# Substitutions in a nanobody against a MIP18 family-like protein

The target is a MIP18 family-like domain-containing protein from Pentapetalae.

Target sequence: MLFGSLKQDLLVFIFLTFLNHVRDIKDPEHPYSLEELKVITEDAIEVDDNSSYVRVTFTPTVEHCSMATVIGLCLRVKLMRSLPQRYKVDIRVAPGTHATESAVNKQLNDKERVAAALENPNLVDMVDECLAPSYA

Starting nanobody, numbered sequentially rather than by an antibody scheme: EVQLVESGGGVVQPGGSLRLSCAASGFTYNPYQMYWYRQAAGIERELIANIFEDGDTDYVDSVKGRFTISRDNSENTMYLQMNSLRAEDTGLYYCATDLFRGRSIETVWGQGTLVTVSS

Co-folded model of the target and the binder:
């Protein structure tokens, strides 16, 4: 009982920590956070601490391929900087919500592709601006 | 001024091949993604292929294995090699890319190049 209660409290704390890391990320095109626009919802965050794994599924506000990539990069960069190095981060566009879903998911979940994307000055500048409010 | 200009369209028989080009000008940096869309008469414009700055590609099922997108970042040019063409591939082919303007993203379109597949 005490063991189980302690593990439940730890899981809740880890989940709330993940949610708190991403909820205040600013949308690239709107003056609102990702949570306020329903791009991120509580039920779209899946955590398996035993496997050191987190999946965040997001719903882009527009069908624009580059916008989905920017939002996904913001999520990935924030989580990778905020979580223990052992965590594997899996960022997904919500199924059926985007025409190039598979291509965006491929770009977001390969470290070399993410590193290459972040060498593009336009993407980096936008990601940095979207993330700035979430560090406060 | 940012511009995209397509070329290479024409009339071809079923089973034939065409190579489309998209010349991009006015960009300060290499575009992160570039796209080919097509529009048949009476149908909405559809995305058929995209290519990333790092050369990674994706295709819709209807063209996979027959079309190949590529880009030459040193020439700011994108290509679409179309093989095994079918009558259903007839349409106006557009290249497109995303232009970043501060915190917004705007899609830039070319004028289109016509591809007609007929016997």
């Amino acid at each position: 009982m005490l063991f189980g209660s302690l593990k439940q409290d730890l899981l809740v704390f880890i989940f709330l920590t993940f949610l708190n890391h991403v909820r205040d990320i600013k949308d690239p095109e709107h003056p609102y956070s990702l949570e306020e626009l329903k791009v991120i919802t509580e039920d779209a965050i899946e955590v398996d601490d035993n496997s050191s794994y987190v999946r965040v599924t997001f719903t882009p506000t527009v069908e624009h391929c580059s916008m989905a990539t920017v939002i996904g990069l913001c999520l990935r960069v924030k989580l990778m900087r905020s979580l223990p190095q052992r965590y594997k981060v899996d960022i997904r566009v919500a199924p059926g919500t985007h025409a190039t879903e598979s291509a965006v998911n491929k770009q977001l979940n390969d470290k070399e592709r993410v590193a290459a994307a972040l060498e593009n000055p336009n993407l980096v500048d936008m990601v940095d601006e979207c993330l700035a409010p979430s560090y406060a | 001024e940012v511009q995209l200009v397509e070329s290479g369209g024409g009339v071809v028989q079923p089973g034939g091949s065409l190579r489309l080009s998209c010349a991009a000008s006015g960009f300060t940096y290499n575009p992160y993604q570039m796209y080919w869309y097509r529009q048949a008469a009476g149908i909405e414009r559809e995305l058929i292929a995209n290519i990333f700055e790092d050369g990674d590609t994706d295709y819709v099922d209807s063209v996979k294995g027959r079309f190949t997108i590529s880009r030459d970042n040193s020439e700011n040019t994108m290509y679409l090699q179309m093989n095994s063409l079918r009558a259903e591939d007839t349409g106006l082919y557009y290249c497109a890319t995303d232009l970043f303007r501060g915190r917004s993203i705007e899609t830039v379109w070319g004028q289109g190049t016509l591809v007609t597949v007929s016997s």

All structures and outcomes described here are computed predictions, and none has been checked by experiment.

## Candidate 1: Q33G+R103T

In the starting nanobody, our first reference, Gln33 of CDR1 only grazes the target's Cys65, Ser66 and Thr69. Arg103 of CDR3 forms a salt bridge with target Glu129 and hydrogen-bonds to the target backbone at Asp27 and Pro28.

The pair is disfavored by the calculation. No reliable binding pose emerges, and neither substitution can be blamed individually.

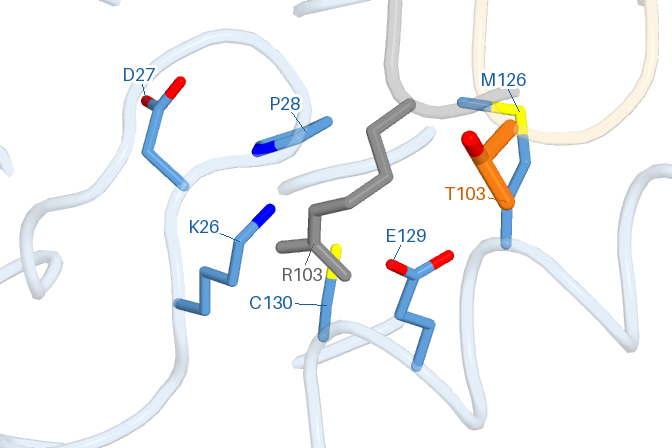
R103T near target Asp27, Pro28 and Glu129, with the old side chain gray, the new one orange and target residues blue. In every panel, a dashed line is a polar contact in that particular model; the discussion ignores those that don't recur across predictions.

## Candidate 2: Q33I

Here only the binder's Gln33 changes, at its light contact with target Cys65, Ser66 and Thr69.

The calculation strongly favors isoleucine, and this candidate becomes the reference. Ile33 rests against target Cys65. The binder's Phe52 now reaches that cysteine too, its Tyr32 meets target Ser66, and its Thr57 backbone hydrogen-bonds to target Lys106. A compact nonpolar side chain probably suits the cysteine better than an amide and helps its neighbors settle.

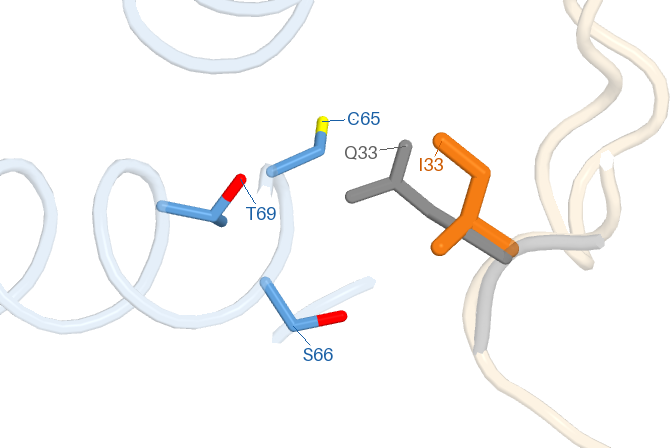
Q33I beside target Cys65, Ser66 and Thr69.

## Candidate 3: F100Y

Phe100 of CDR3 lies against the target's Ser66, Asn122, Leu123 and Met126. Tyrosine adds a hydroxyl to its ring.

This substitution is strongly disfavored, and the nanobody can no longer be placed with confidence. In this sequence background the hydroxyl may be hard to accommodate, though there are no contacts to confirm that.

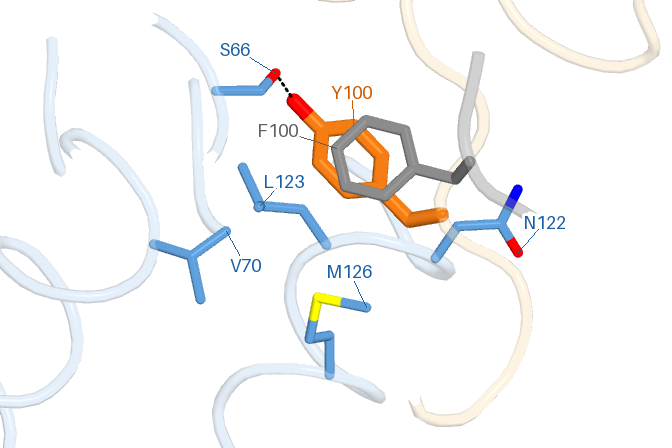
F100Y among target Ser66, Val70, Asn122, Leu123 and Met126.

## Candidate 4: Y32T+E53T

Tyr32 of CDR1 touches target Ser66, Thr69, Ala117 and Leu123 and hydrogen-bonds to Gln107. Glu53 of CDR2 hydrogen-bonds to target Asn120.

Together, the threonines are strongly disfavored by the calculation, which finds no dependable pose. Both may be too short to reach the old partners, but their effects cannot be separated here.

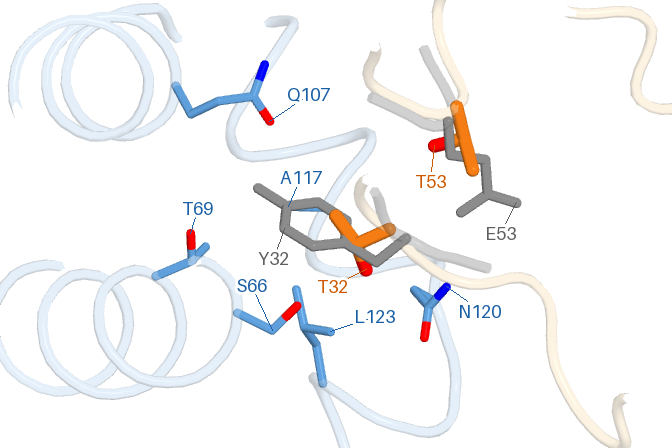
Y32T+E53T laid onto the reference pose, with target Thr69, Gln107, Ala117, Asn120 and Leu123.

## Candidate 5: F100P

Proline replaces the binder's Phe100, whose ring contacts target Ser66, Asn122, Leu123 and Met126.

The calculation strongly disfavors it. Pro100 retains only the contact with target Asn122. Elsewhere, binder Arg103 approaches the similarly charged target Lys26, and binder Asp58 loses a hydrogen bond to target Ser102. Proline probably leaves the leucine and methionine uncovered, and its constrained backbone may also reshape CDR3.

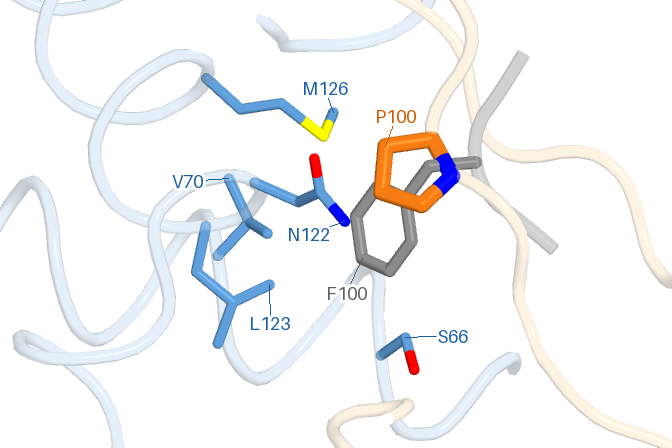
F100P with target Ser66, Asn122, Leu123 and Met126.

## Candidate 6: R103F

In the reference, the binder's Arg103 lies along target Glu129 and forms a salt bridge with it.

The calculation is essentially indifferent to this substitution, so the reference stays. Phe103 still leans on target Glu129 without the charge pairing, while binder Asp58 loses its hydrogen bond to target Ser102. The salt bridge seems dispensable, as is common when water competes for both charges.

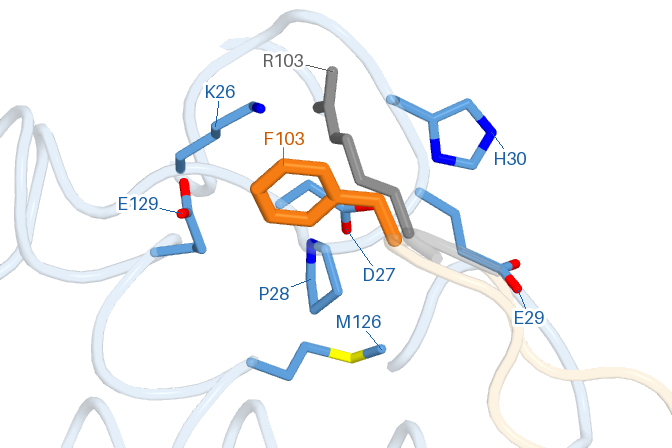
R103F near target Lys26, Asp27, Pro28 and Glu129.

## Candidate 7: Y32L

Leucine takes the place of binder Tyr32, which spans target Ser66, Thr69, Ala117 and Leu123 and hydrogen-bonds to Gln107.

Leucine is strongly disfavored, leaving the binding geometry uncertain. Hydrophobic character alone appears insufficient, perhaps because the site needs the reach and flat shape of the ring.

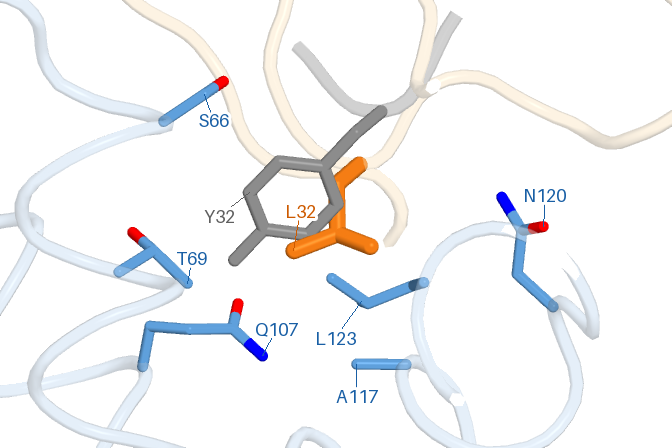
Y32L among target Ser66, Thr69, Gln107, Ala117 and Leu123.

## Candidate 8: Y32R

The same binder tyrosine, lodged among target Ser66, Thr69, Gln107, Ala117 and Leu123, now becomes a long, charged arginine.

The calculation disfavors this by a wide margin. Arg32 merely brushes target Arg113, Ala116 and Ala117. The binder's Ile33 and Phe52 leave target Cys65, and its Asn30 loses a backbone hydrogen bond to target Asn120. New contacts, from binder Leu47 to target Thr100 and from Phe52 to target Lys106 and Arg113, suggest that the nanobody shifts instead of burying a charge in the tyrosine's site.

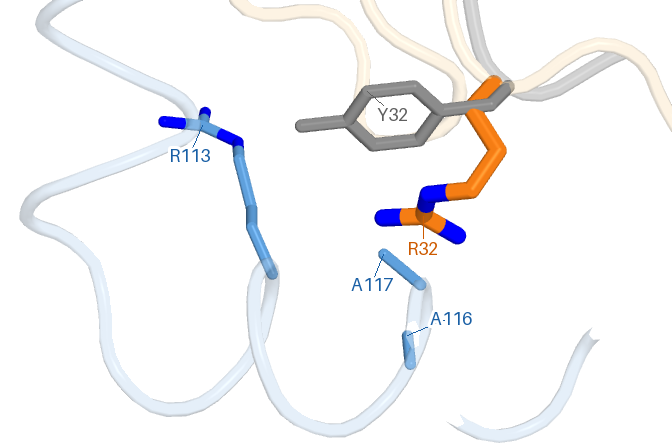
Y32R with target Arg113, Ala116 and Ala117, the reference binder laid onto the new pose.

## Candidate 9: Y29L

Tyr29 of CDR1 sits against the target's Pro121.

Its replacement is strongly disfavored by the calculation, and no convincing complex results. Aromatic faces often stack well on proline rings, an interaction that a branched leucine probably cannot reproduce.

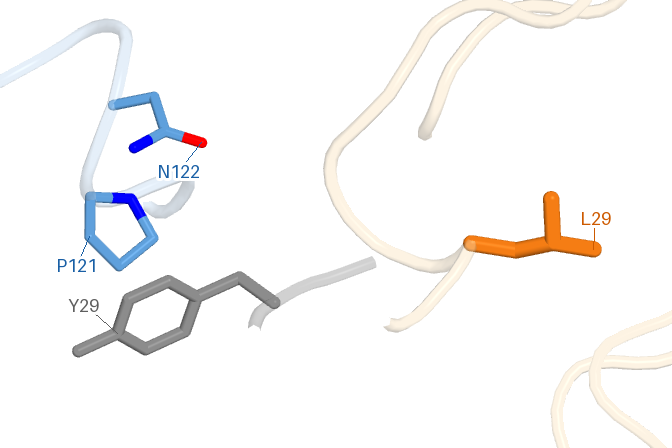
Y29L laid onto the reference pose, beside target Pro121 and Asn122.

## Candidate 10: Y32N

Asparagine puts a small amide where binder Tyr32 hydrogen-bonds to target Gln107 and covers Ser66, Thr69, Ala117 and Leu123.

The calculation strongly disfavors the amide and yields no trustworthy pose. Taken with leucine and arginine, this suggests that neither hydrophobicity, length nor hydrogen bonding makes up for the aromatic ring.

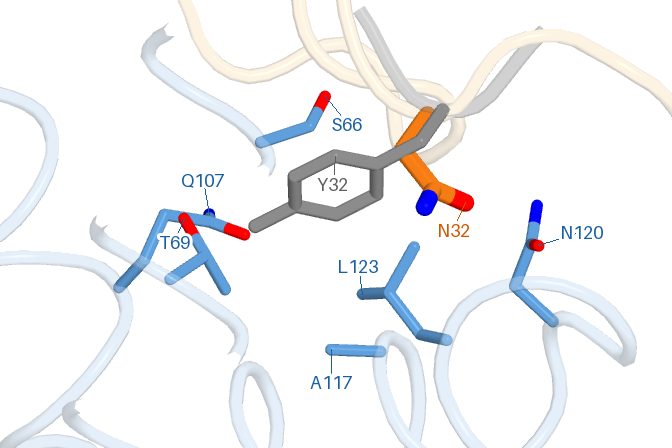
Y32N laid onto the reference pose, among target Thr69, Gln107, Ala117 and Leu123.

## Candidate 11: D98F

Asp98 of CDR3 nestles against target His64 and Ser66, hydrogen-bonding to both the backbone and side chain of that serine.

Phenylalanine is strongly disfavored, with the nanobody's placement unresolved. Its ring cannot make those hydrogen bonds and may also crowd the site.

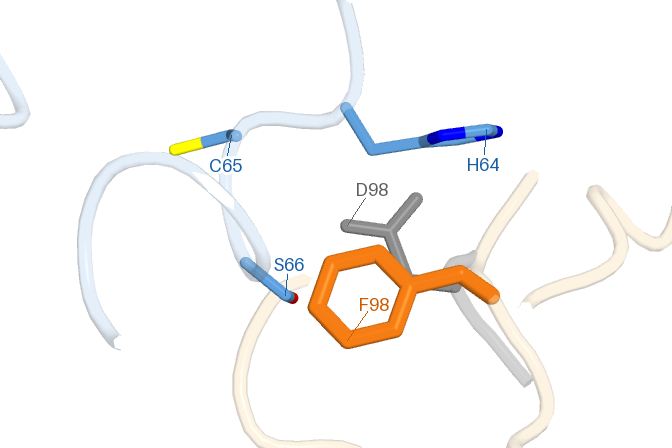
D98F laid onto the reference pose, next to target His64, Cys65 and Ser66.

## Candidate 12: I105W

Ile105 of CDR3 contacts target His64, Ser66, Met67 and Met126, while its backbone hydrogen-bonds to target Glu29.

The calculation disfavors tryptophan. Trp105 keeps all these interactions and also presses against target Glu29, but binder Phe100 loses contact with target Ser66, Asn122 and Leu123. The bulky indole appears to fit at the expense of another part of its own loop.

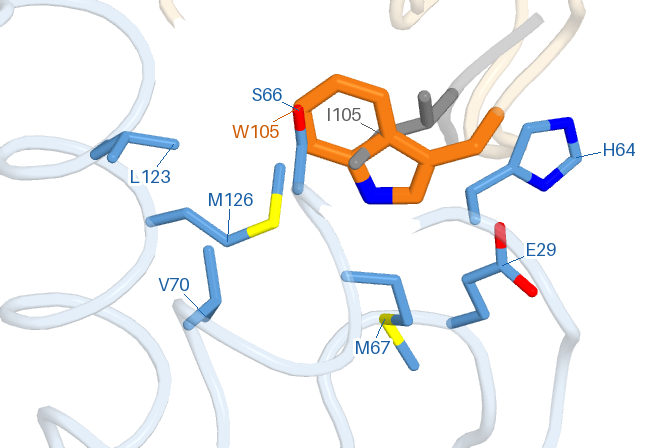
I105W with target Glu29, His64, Ser66, Met67 and Met126.

## Candidate 13: D98V

Valine is close in size to the binder's Asp98, which touches target His64 and hydrogen-bonds to Ser66.

This candidate is strongly disfavored and lacks a credible pose. Since small and large nonpolar residues both fare poorly here, the lost hydrogen bonding is a likelier explanation than bulk alone.

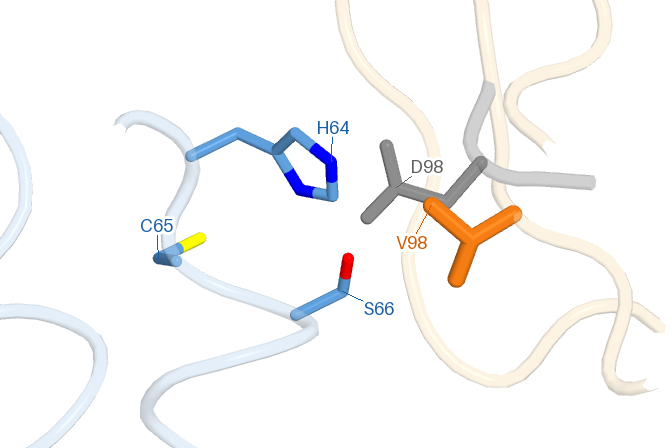
D98V beside target His64, Cys65 and Ser66.

## Candidate 14: D54I+G102R

Asp54 of CDR2 hydrogen-bonds to target Gln107, and Gly102 of CDR3 just skims target Met126.

The pair is favored by the calculation and joins Q33I in the reference. Ile54 lies against target Glu112 and Arg113, while Arg102 finds no consistent partner. The binder's Tyr35 and Asp98 gain interactions with target His64, and its Phe100 reaches target Val70. In exchange, binder Asn30 loses its backbone hydrogen bond to target Asn120, and binder Tyr32 gives up target Ser66 and Gln107.

Isoleucine may help by covering the hydrocarbon portions of the charged target side chains, but neither substitution is tried alone, so the credit remains shared.

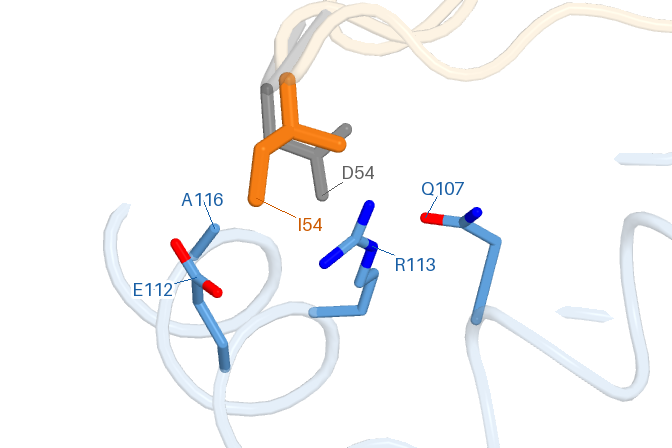
D54I near target Gln107, Glu112, Arg113 and Ala116.

## Candidate 15: F100Y

Tyrosine is tried in the updated reference, where binder Phe100 contacts target Val70 as well as Ser66, Asn122, Leu123 and Met126.

This time the calculation favors it, and it is carried forward. Tyr100 preserves the ring's contacts and adds a hydrogen bond to target Ser66. Binder Phe52 also reaches target Val104, binder Ile105 rests on target Glu29, and binder Asp58 hydrogen-bonds to the backbone of target Ala103.

Only D54I+G102R separates this sequence from candidate 3. That pair plausibly adjusts how the ring sits, allowing its hydroxyl to find a partner.

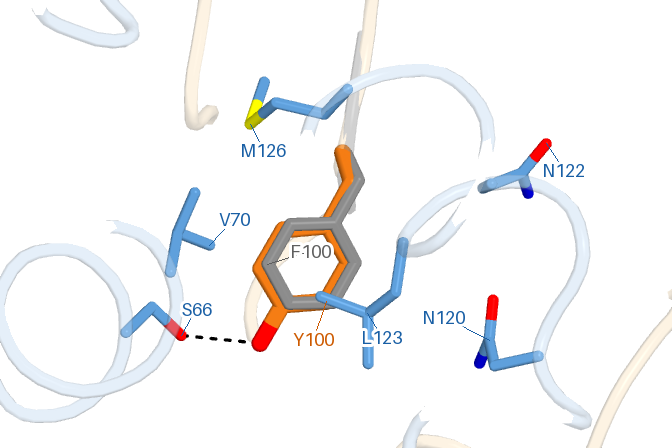
F100Y among target Ser66, Val70, Asn120, Asn122, Leu123 and Met126.

## Candidate 16: D56N

Asp56 of CDR2 forms salt bridges with target Lys106 and Arg113 and hydrogen-bonds to Gln107. Asparagine has a similar shape but no charge.

The substitution is disfavored by the calculation. Asn56 hydrogen-bonds to target Arg113 and the Ala103 backbone, binder Tyr32 regains its bond to target Gln107, and binder Arg102 lies against target Glu129. These gains apparently do not compensate for losing a negative charge between two positive ones.

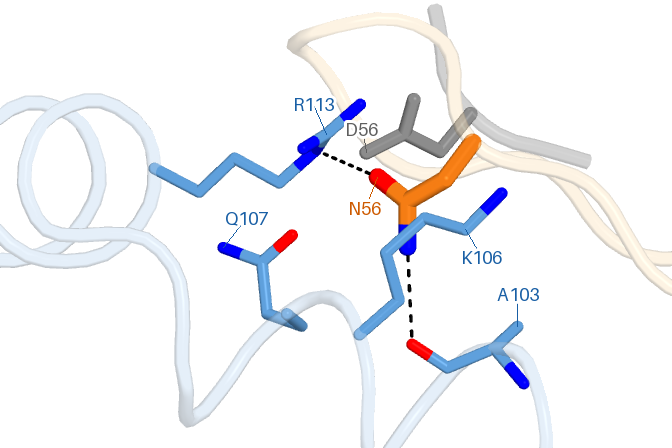
D56N with target Ala103, Lys106, Gln107 and Arg113.

## The resulting design: Q33I+D54I+F100Y+G102R

Candidate 15 is the best overall. The calculation strongly favors it over the start and predicts its interface with confidence.

Final sequence: EVQLVESGGGVVQPGGSLRLSCAASGFTYNPYIMYWYRQAAGIERELIANIFEIGDTDYVDSVKGRFTISRDNSENTMYLQMNSLRAEDTGLYYCATDLYRRRSIETVWGQGTLVTVSS

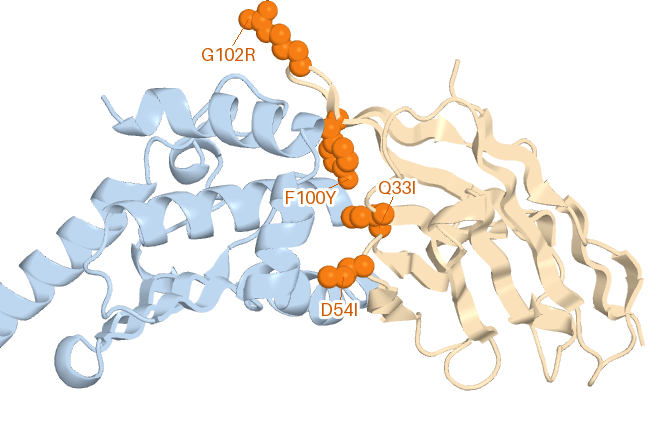
The whole final complex, with the target pale blue, the binder pale orange and the side chains of Q33I+D54I+F100Y+G102R as orange spheres.

## What this target wants from a binder

The predictions favor aromatic rings at three binder positions: Tyr29 on target Pro121, Tyr32 against target Thr69, Ala117 and Leu123, and residue 100 over target Val70, Leu123 and Met126. At 100, tyrosine is preferred to phenylalanine only in the background containing D54I+G102R, so a substitution can be worth revisiting after other changes.

Nonpolar contacts surround these rings in the model. Binder Ile33 and Tyr35 cover target Cys65, binder Phe52 meets target Ala103 and Val104, and binder Ile105 lies on target Met67 and Met126. Two binder aspartates supply the preferred polar chemistry: Asp98 hydrogen-bonds to target His64 and Ser66, and Asp56 pairs with target Lys106 and Arg113. Binder position 103 seems more permissive, accepting phenylalanine in place of arginine.

The predictions argue against removing the binder's rings at 29, 32 or 100, making 98 nonpolar, neutralizing 56, or enlarging 105 to tryptophan.